Client: The target is a DUF4258 domain-containing protein from Chromatiales: MSNKNKIAQLQLSDKRAREIIREAVLDTSRIQWSKHARKRMRERRITTRQVLDVLSKGKIIEGPVRGTTGDWECTLERFVAGDNVVVVVAIETDSAGQPVIIVTTYHHR

My starting design is a 90-residue minibinder: DARFRRELPGIRRALRAAGYASPSEMTREQLTDFFVAFWRASRRRRGLPADDPRAFEFFRFRLDDLLDMHFDGDLTADQFVEATAWLIAR

Predicted structure:
Amino acid sequence: MSNKNKIAQLQLSDKRAREIIREAVLDTSRIQWSKHARKRMRERRITTRQVLDVLSKGKIIEGPVRGTTGDWECTLERFVAGDNVVVVVAIETDSAGQPVIIVTTYHHR
Amino acid sequence: DARFRRELPGIRRALRAAGYASPSEMTREQLTDFFVAFWRASRRRRGLPADDPRAFEFFRFRLDDLLDMHFDGDLTADQFVEATAWLIAR
């Protein structure tokens, strides 16, 4: 693997980020769920289905921008089940060069 | 990346100037107050509204996530500072 993540060296367009996220919803083997995201989902009673709905149909309200680990990050939002659900994803490349997303979820009142 | 490279050393200098060797010495309230103030100062230097309620709301939600991870032991002190520097640099 090079010294830099392949996606981290490229400008990630809004359109490309949206494509990566939609493709991950269609092939959920491309979705990783962080420990923190699963904790937040339990705390806020957000289901996996609700998160996938936000990823497929939600509005990107921030990003792609550099996230808290230095990778590309998007924040998506959608009103779901009486709550405004906000999902944060990191966009990375796996060892085979395939784009993957890592989900962090939190509930916005 | 250029803003991150400025913010990270700035945070470390500001922590030392406030008398802290590490975030590990600080309570959740102390860290919150410190980083809110730092975030507002950073926005002023950038010519951005420091009082924008929507921007503040999103910063606070993301900071609270990082604070949770810090106090849960999921981030080292250095990782917490670096993550916060990325958040402030956005």

What is the site like?

Consultant: The target's helical K35, H36, K39 and R40 face acidic residues in and after binder helix 3. Helix 4 lies against target residues R66 to G70, and the binder's R62 and R90 reach an acidic patch, target E62 and E73. All structures and outcomes here are computational estimates, not measurements.

Client: What does R13A+P23A+L75R+T84L do?

Consultant: It far outperforms the start in silico and becomes the incumbent. In a binder loop, L75 has no lasting contact, whereas arginine hydrogen-bonds to target T68, including its backbone. A long hydrogen-bond donor plausibly suits that spot, but the other changes, though without contacts, could contribute.

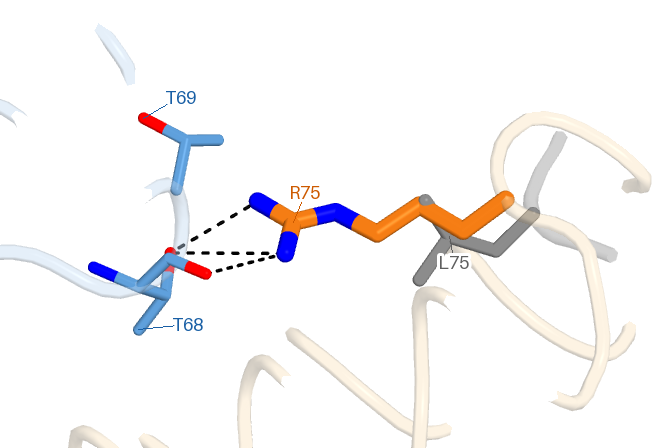
L75R beside target T68 and T69, with the old side chain gray, the new one orange and the target blue. Throughout, dashed lines are the polar contacts of just the one model drawn; the text goes by what most predictions agree on, which may be fewer bonds.

Client: And E29S+F58R+L66K+R75Y on top of that?

Consultant: This candidate is far inferior by the score, with no reliable placement on the target. It replaces the binder's L66 and R75, both partners of target T68, and F58, which grazes target E62 and T75. Disturbing the hold on T68 is one possible cause.

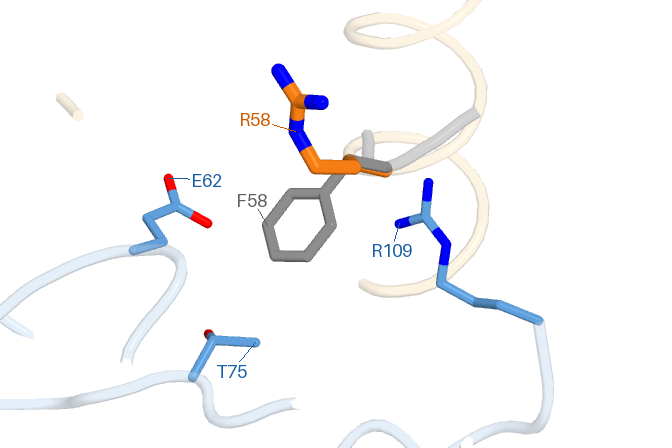
F58R with target E62, T75 and R109.

Client: What about D64P+M69Q, in helix 3?

Consultant: It scores about level, so the incumbent stays. Glutamine rests against target H36 as methionine does, and proline gives up only a faint contact with target R40.

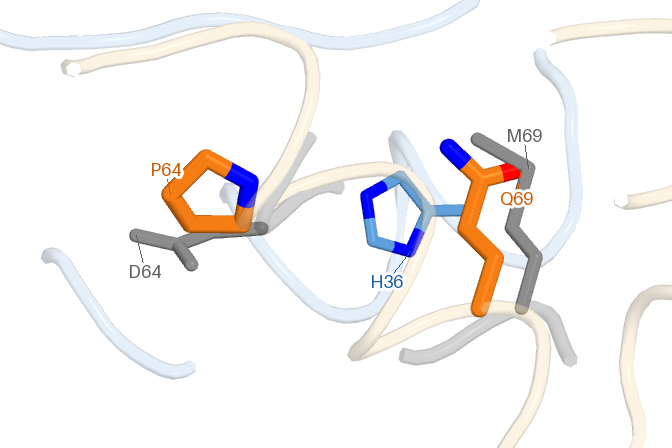
M69Q and D64P with target H36.

Client: How does A83H+R90N fare?

Consultant: It underperforms heavily in silico, and its position is uncertain. The binder's A83 sits against target T68, where histidine may be too bulky. Its R90 forms salt bridges with target E62 and E73, which neutral asparagine cannot. Either change could be responsible.

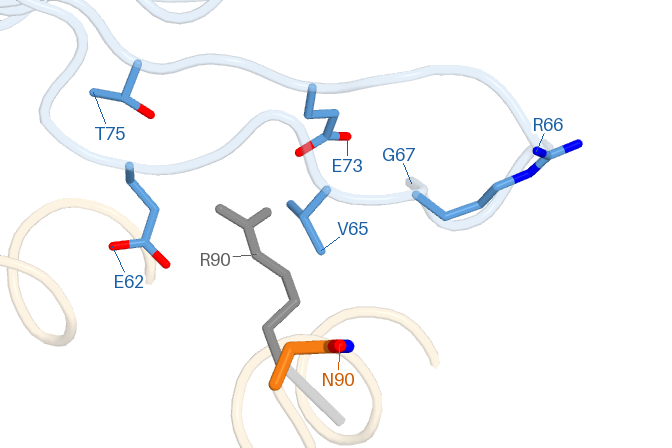
R90N with target E62, V65 and E73.

Client: And two tyrosines, E57Y+R62Y?

Consultant: Far inferior by the score. Y57 leans on target R109, which the glutamate only grazes, but Y62 trades the salt bridge with target E73 for a hydrogen bond to target T75. Binder W86 also loses target G67, and R90 its bridge to target E62. The acidic patch seems to prefer a positive partner.

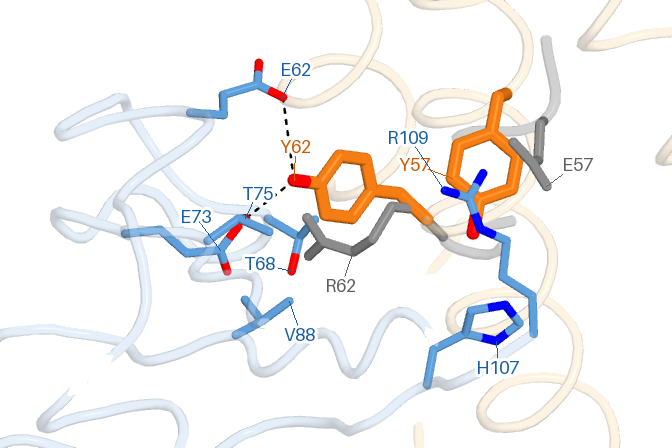
R62Y and E57Y with target E73, T75 and R109.

Client: What happens with E57D+R62K+D72M+A83Y?

Consultant: It underperforms by a wide margin in silico, with no dependable pose. The changes at 57 and 62 preserve charge but shorten reach. Methionine cannot replace D72's salt bridge to target K39, and tyrosine may crowd target T68.

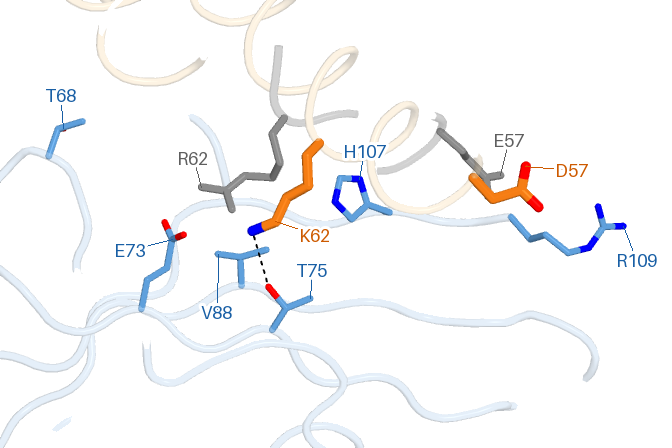
R62K and E57D with target E73 and R109.

Client: And F61I+D68N+R75Y+A83S?

Consultant: By the score it is much inferior, and it cannot be placed with confidence. The incumbent's F61 spreads its ring over target V88, T105, Y106 and H107, which isoleucine may cover poorly. The candidate also removes the charge facing target R40 and alters two partners of target T68, so no single cause stands out.

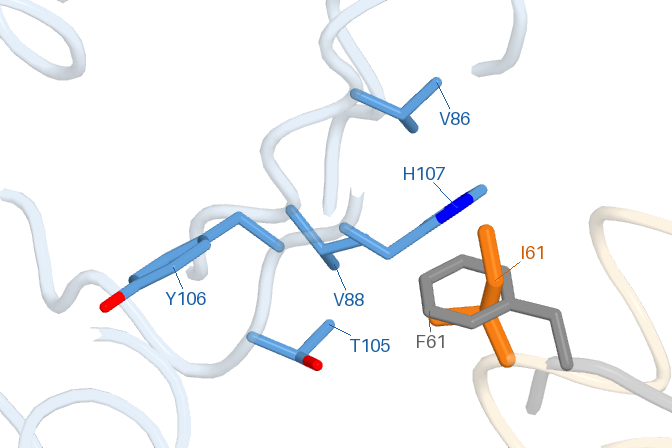
F61I with target V88, T105, Y106 and H107.

Client: What does V36E+D64P give?

Consultant: It outperforms the incumbent in silico and replaces it. Neither new residue steadily touches the target, and D64's faint contact disappears. Elsewhere, binder R54 gains a salt bridge to target E62, L87 meets target T68, and R90 hydrogen-bonds to the backbone of target R66. The effect may be indirect. The last two contacts also appear with D64P+M69Q, which only ties, so proline alone cannot take the credit.

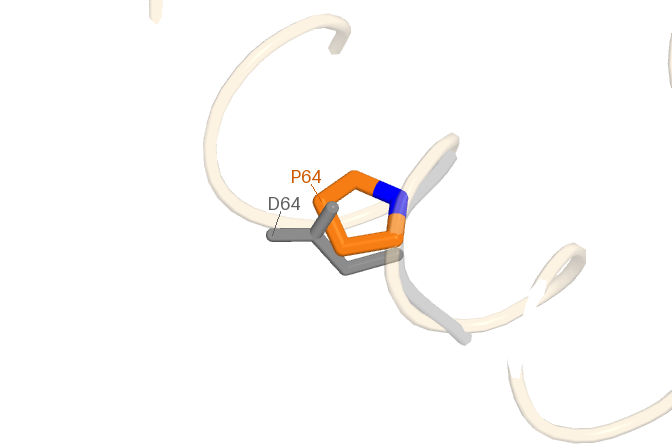
D64P, with no target residue near enough to draw.

Client: From there, H70Y+T76S?

Consultant: The score is essentially unchanged, and neither change is kept. Both binder positions lack stable target contacts before and after.

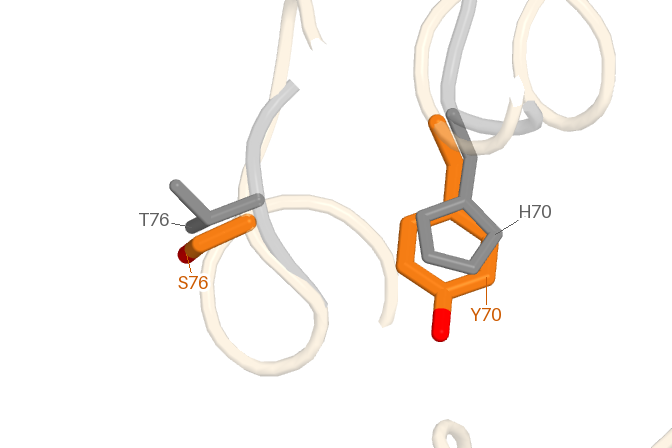
H70Y and T76S, with no target residue in range.

Client: How about E57R+D65F?

Consultant: It underperforms sharply in silico, leaving no trustworthy pose. Binder D65 hydrogen-bonds to target H36 and T105 and pairs with target R40; phenylalanine can do neither. Arginine at 57 reverses the charge that pairs with target R109. Both changes plausibly hurt.

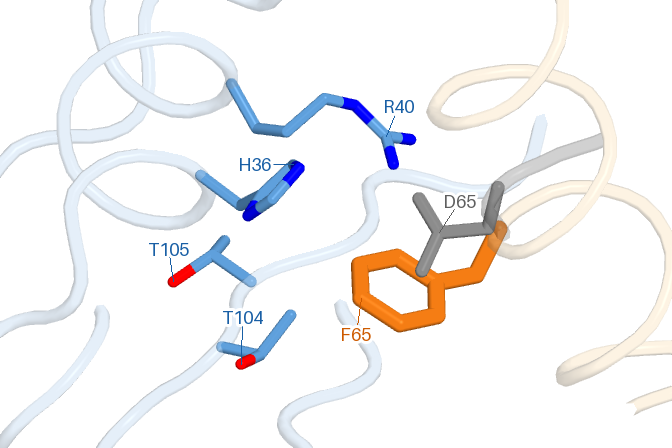
D65F with target H36, R40 and T105.

Client: And E57D+D74A+W86F+L87V?

Consultant: Greatly inferior by the score, with the placement unresolved. Alanine removes the acid paired with target K35, and aspartate shortens the one paired with target R109. The smaller side chains at 86 and 87 probably cover less surface around target T68.

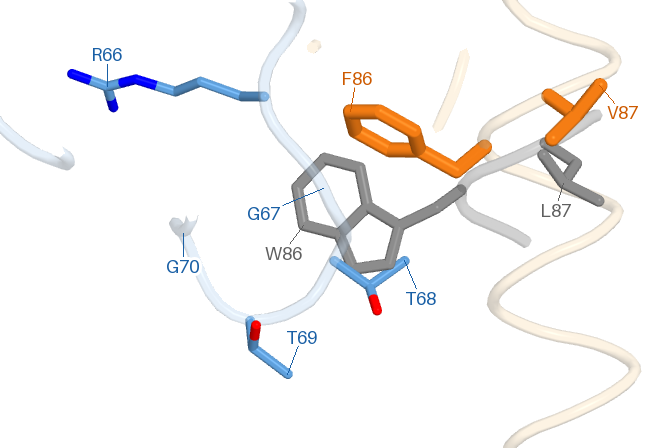
W86F and L87V with target R66 through G70.

Client: What about L87P+R90G?

Consultant: In silico it underperforms severely, and no clear pose emerges. Glycine removes the side chain that bridges target E62 and E73 and lies on target V65. Proline replaces a leucine touching target T68 and may distort the end of helix 4.

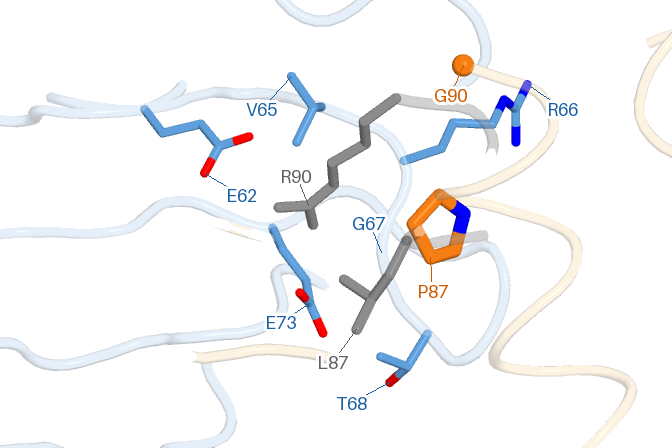
R90G and L87P with target E62, V65, T68 and E73.

Client: How does E29A+E57S+R75S+W86R compare?

Consultant: It is far inferior by the score. The serines give up the salt bridge to target R109 and the hydrogen bonds to target T68. Arginine at 86 lies along target G67 to G70 but, unlike tryptophan, misses target R66, which also loses its bridge to binder D1. Binder F61 gains contact with target V88, apparently too little to compensate.

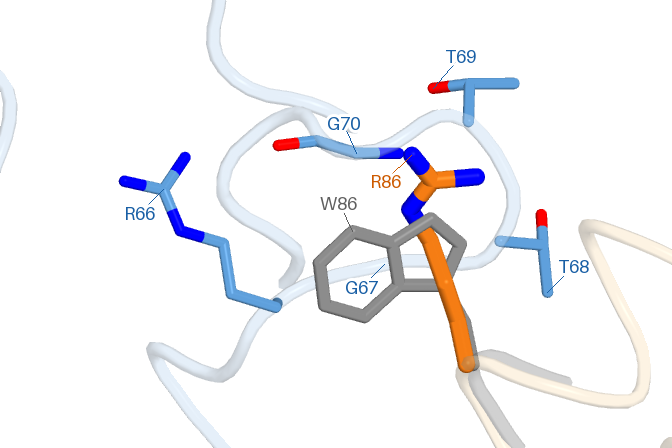
W86R with target R66 through G70.

Client: And R54W+M69N+D72Y+L87Q?

Consultant: That candidate strongly underperforms in silico and has no reliable pose. Aromatic rings replace the charged partners of target E62 and K39, while polar amides replace hydrophobic side chains against target H36 and T68. Both charge pairing and packing probably suffer.

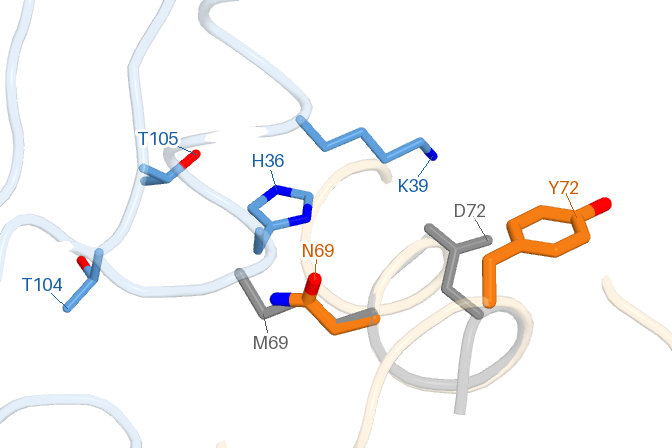
M69N and D72Y laid onto the incumbent's pose, with target H36 and K39.

Client: What does M69Q+W86F do?

Consultant: The score rates it far inferior. Q69 still touches target H36, but phenylalanine keeps only target G67 and T68, losing R66 and G70. Binder D1 loses its salt bridge, L66 its contact with target T68, and R75 its bond to that residue's backbone. Since M69Q is tolerated earlier alongside D64P, the smaller ring is the likelier cause.

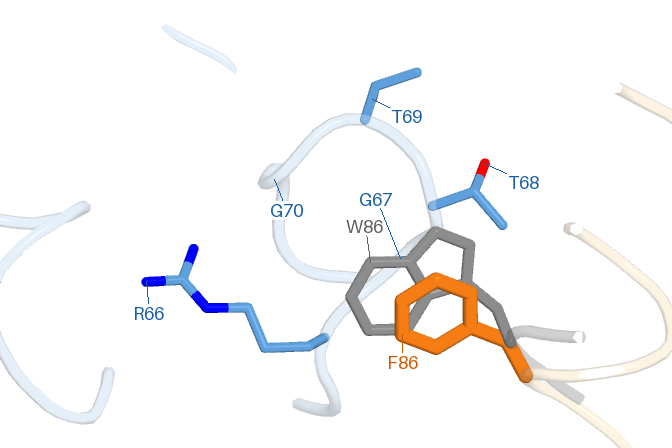
W86F with target R66 through G70.

Client: And D68E+M69L+D72T+D74E?

Consultant: It underperforms in silico, though less drastically. Binder E68 keeps target R40 and adds K39, and L69 still meets target H36. However, T72 loses the bridge to target K39, and E74 merely brushes target K35 instead of pairing with it. Where each acid sits seems to matter alongside its charge.

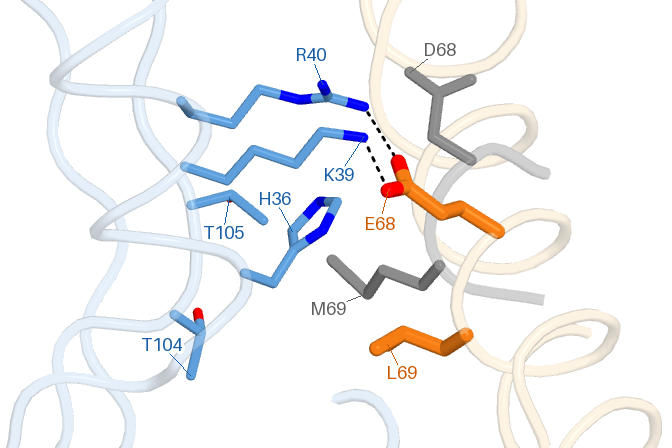
D68E and M69L with target H36, K39 and R40.

Client: What about the reversions A13R+L84T?

Consultant: They roughly tie with the incumbent, which stays. Neither position holds a target contact either way, although binder R75 loses its bond to the backbone of target T68. This suggests the first gain owes more to L75R or P23A, and that this one bond is dispensable.

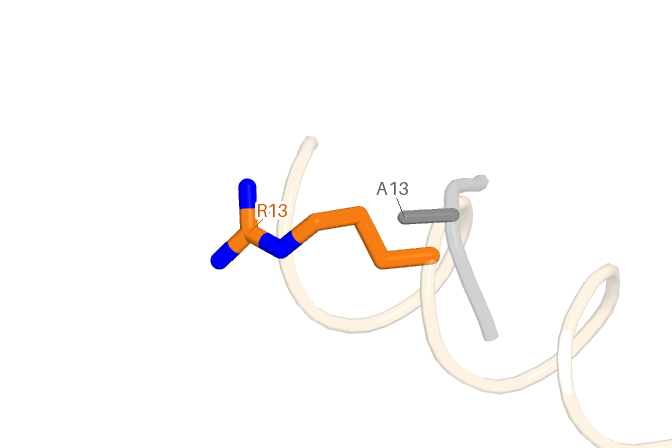
A13R, with no target residue close enough to show.

Client: Which design is best overall?

Consultant: The one carrying R13A+P23A+V36E+D64P+L75R+T84L, which far outperforms the start in silico and has a confidently predicted interface: DARFRRELPGIRAALRAAGYASASEMTREQLTDFFEAFWRASRRRRGLPADDPRAFEFFRFRLPDLLDMHFDGDRTADQFVEALAWLIAR

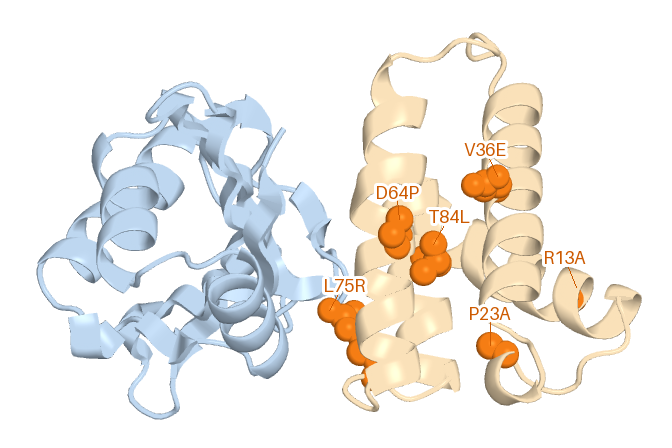
The final complex, with the target pale blue, the binder pale orange and side chains that differ from the start as orange spheres.

Client: So what does this target want from a binder?

Consultant: The predictions favor matched charges. Binder acids at 65, 68, 72 and 74, here all aspartates, meet the target's K35, H36, K39 and R40, while D1 and E57 pair with target R66 and R109. Arginines at 54, 62 and 90 serve target E62 and E73.

Around target T68, they favor a broad tryptophan at binder position 86, leucines at 66 and 87, a small alanine at 83 and a hydrogen-bonding arginine at 75. Binder F61 and M69 add packing against target H107 and H36, with some latitude at 69.

They argue against removing or reversing paired charges, shrinking W86 or crowding position 83. Because the changes come in groups, each single-position preference remains an inference.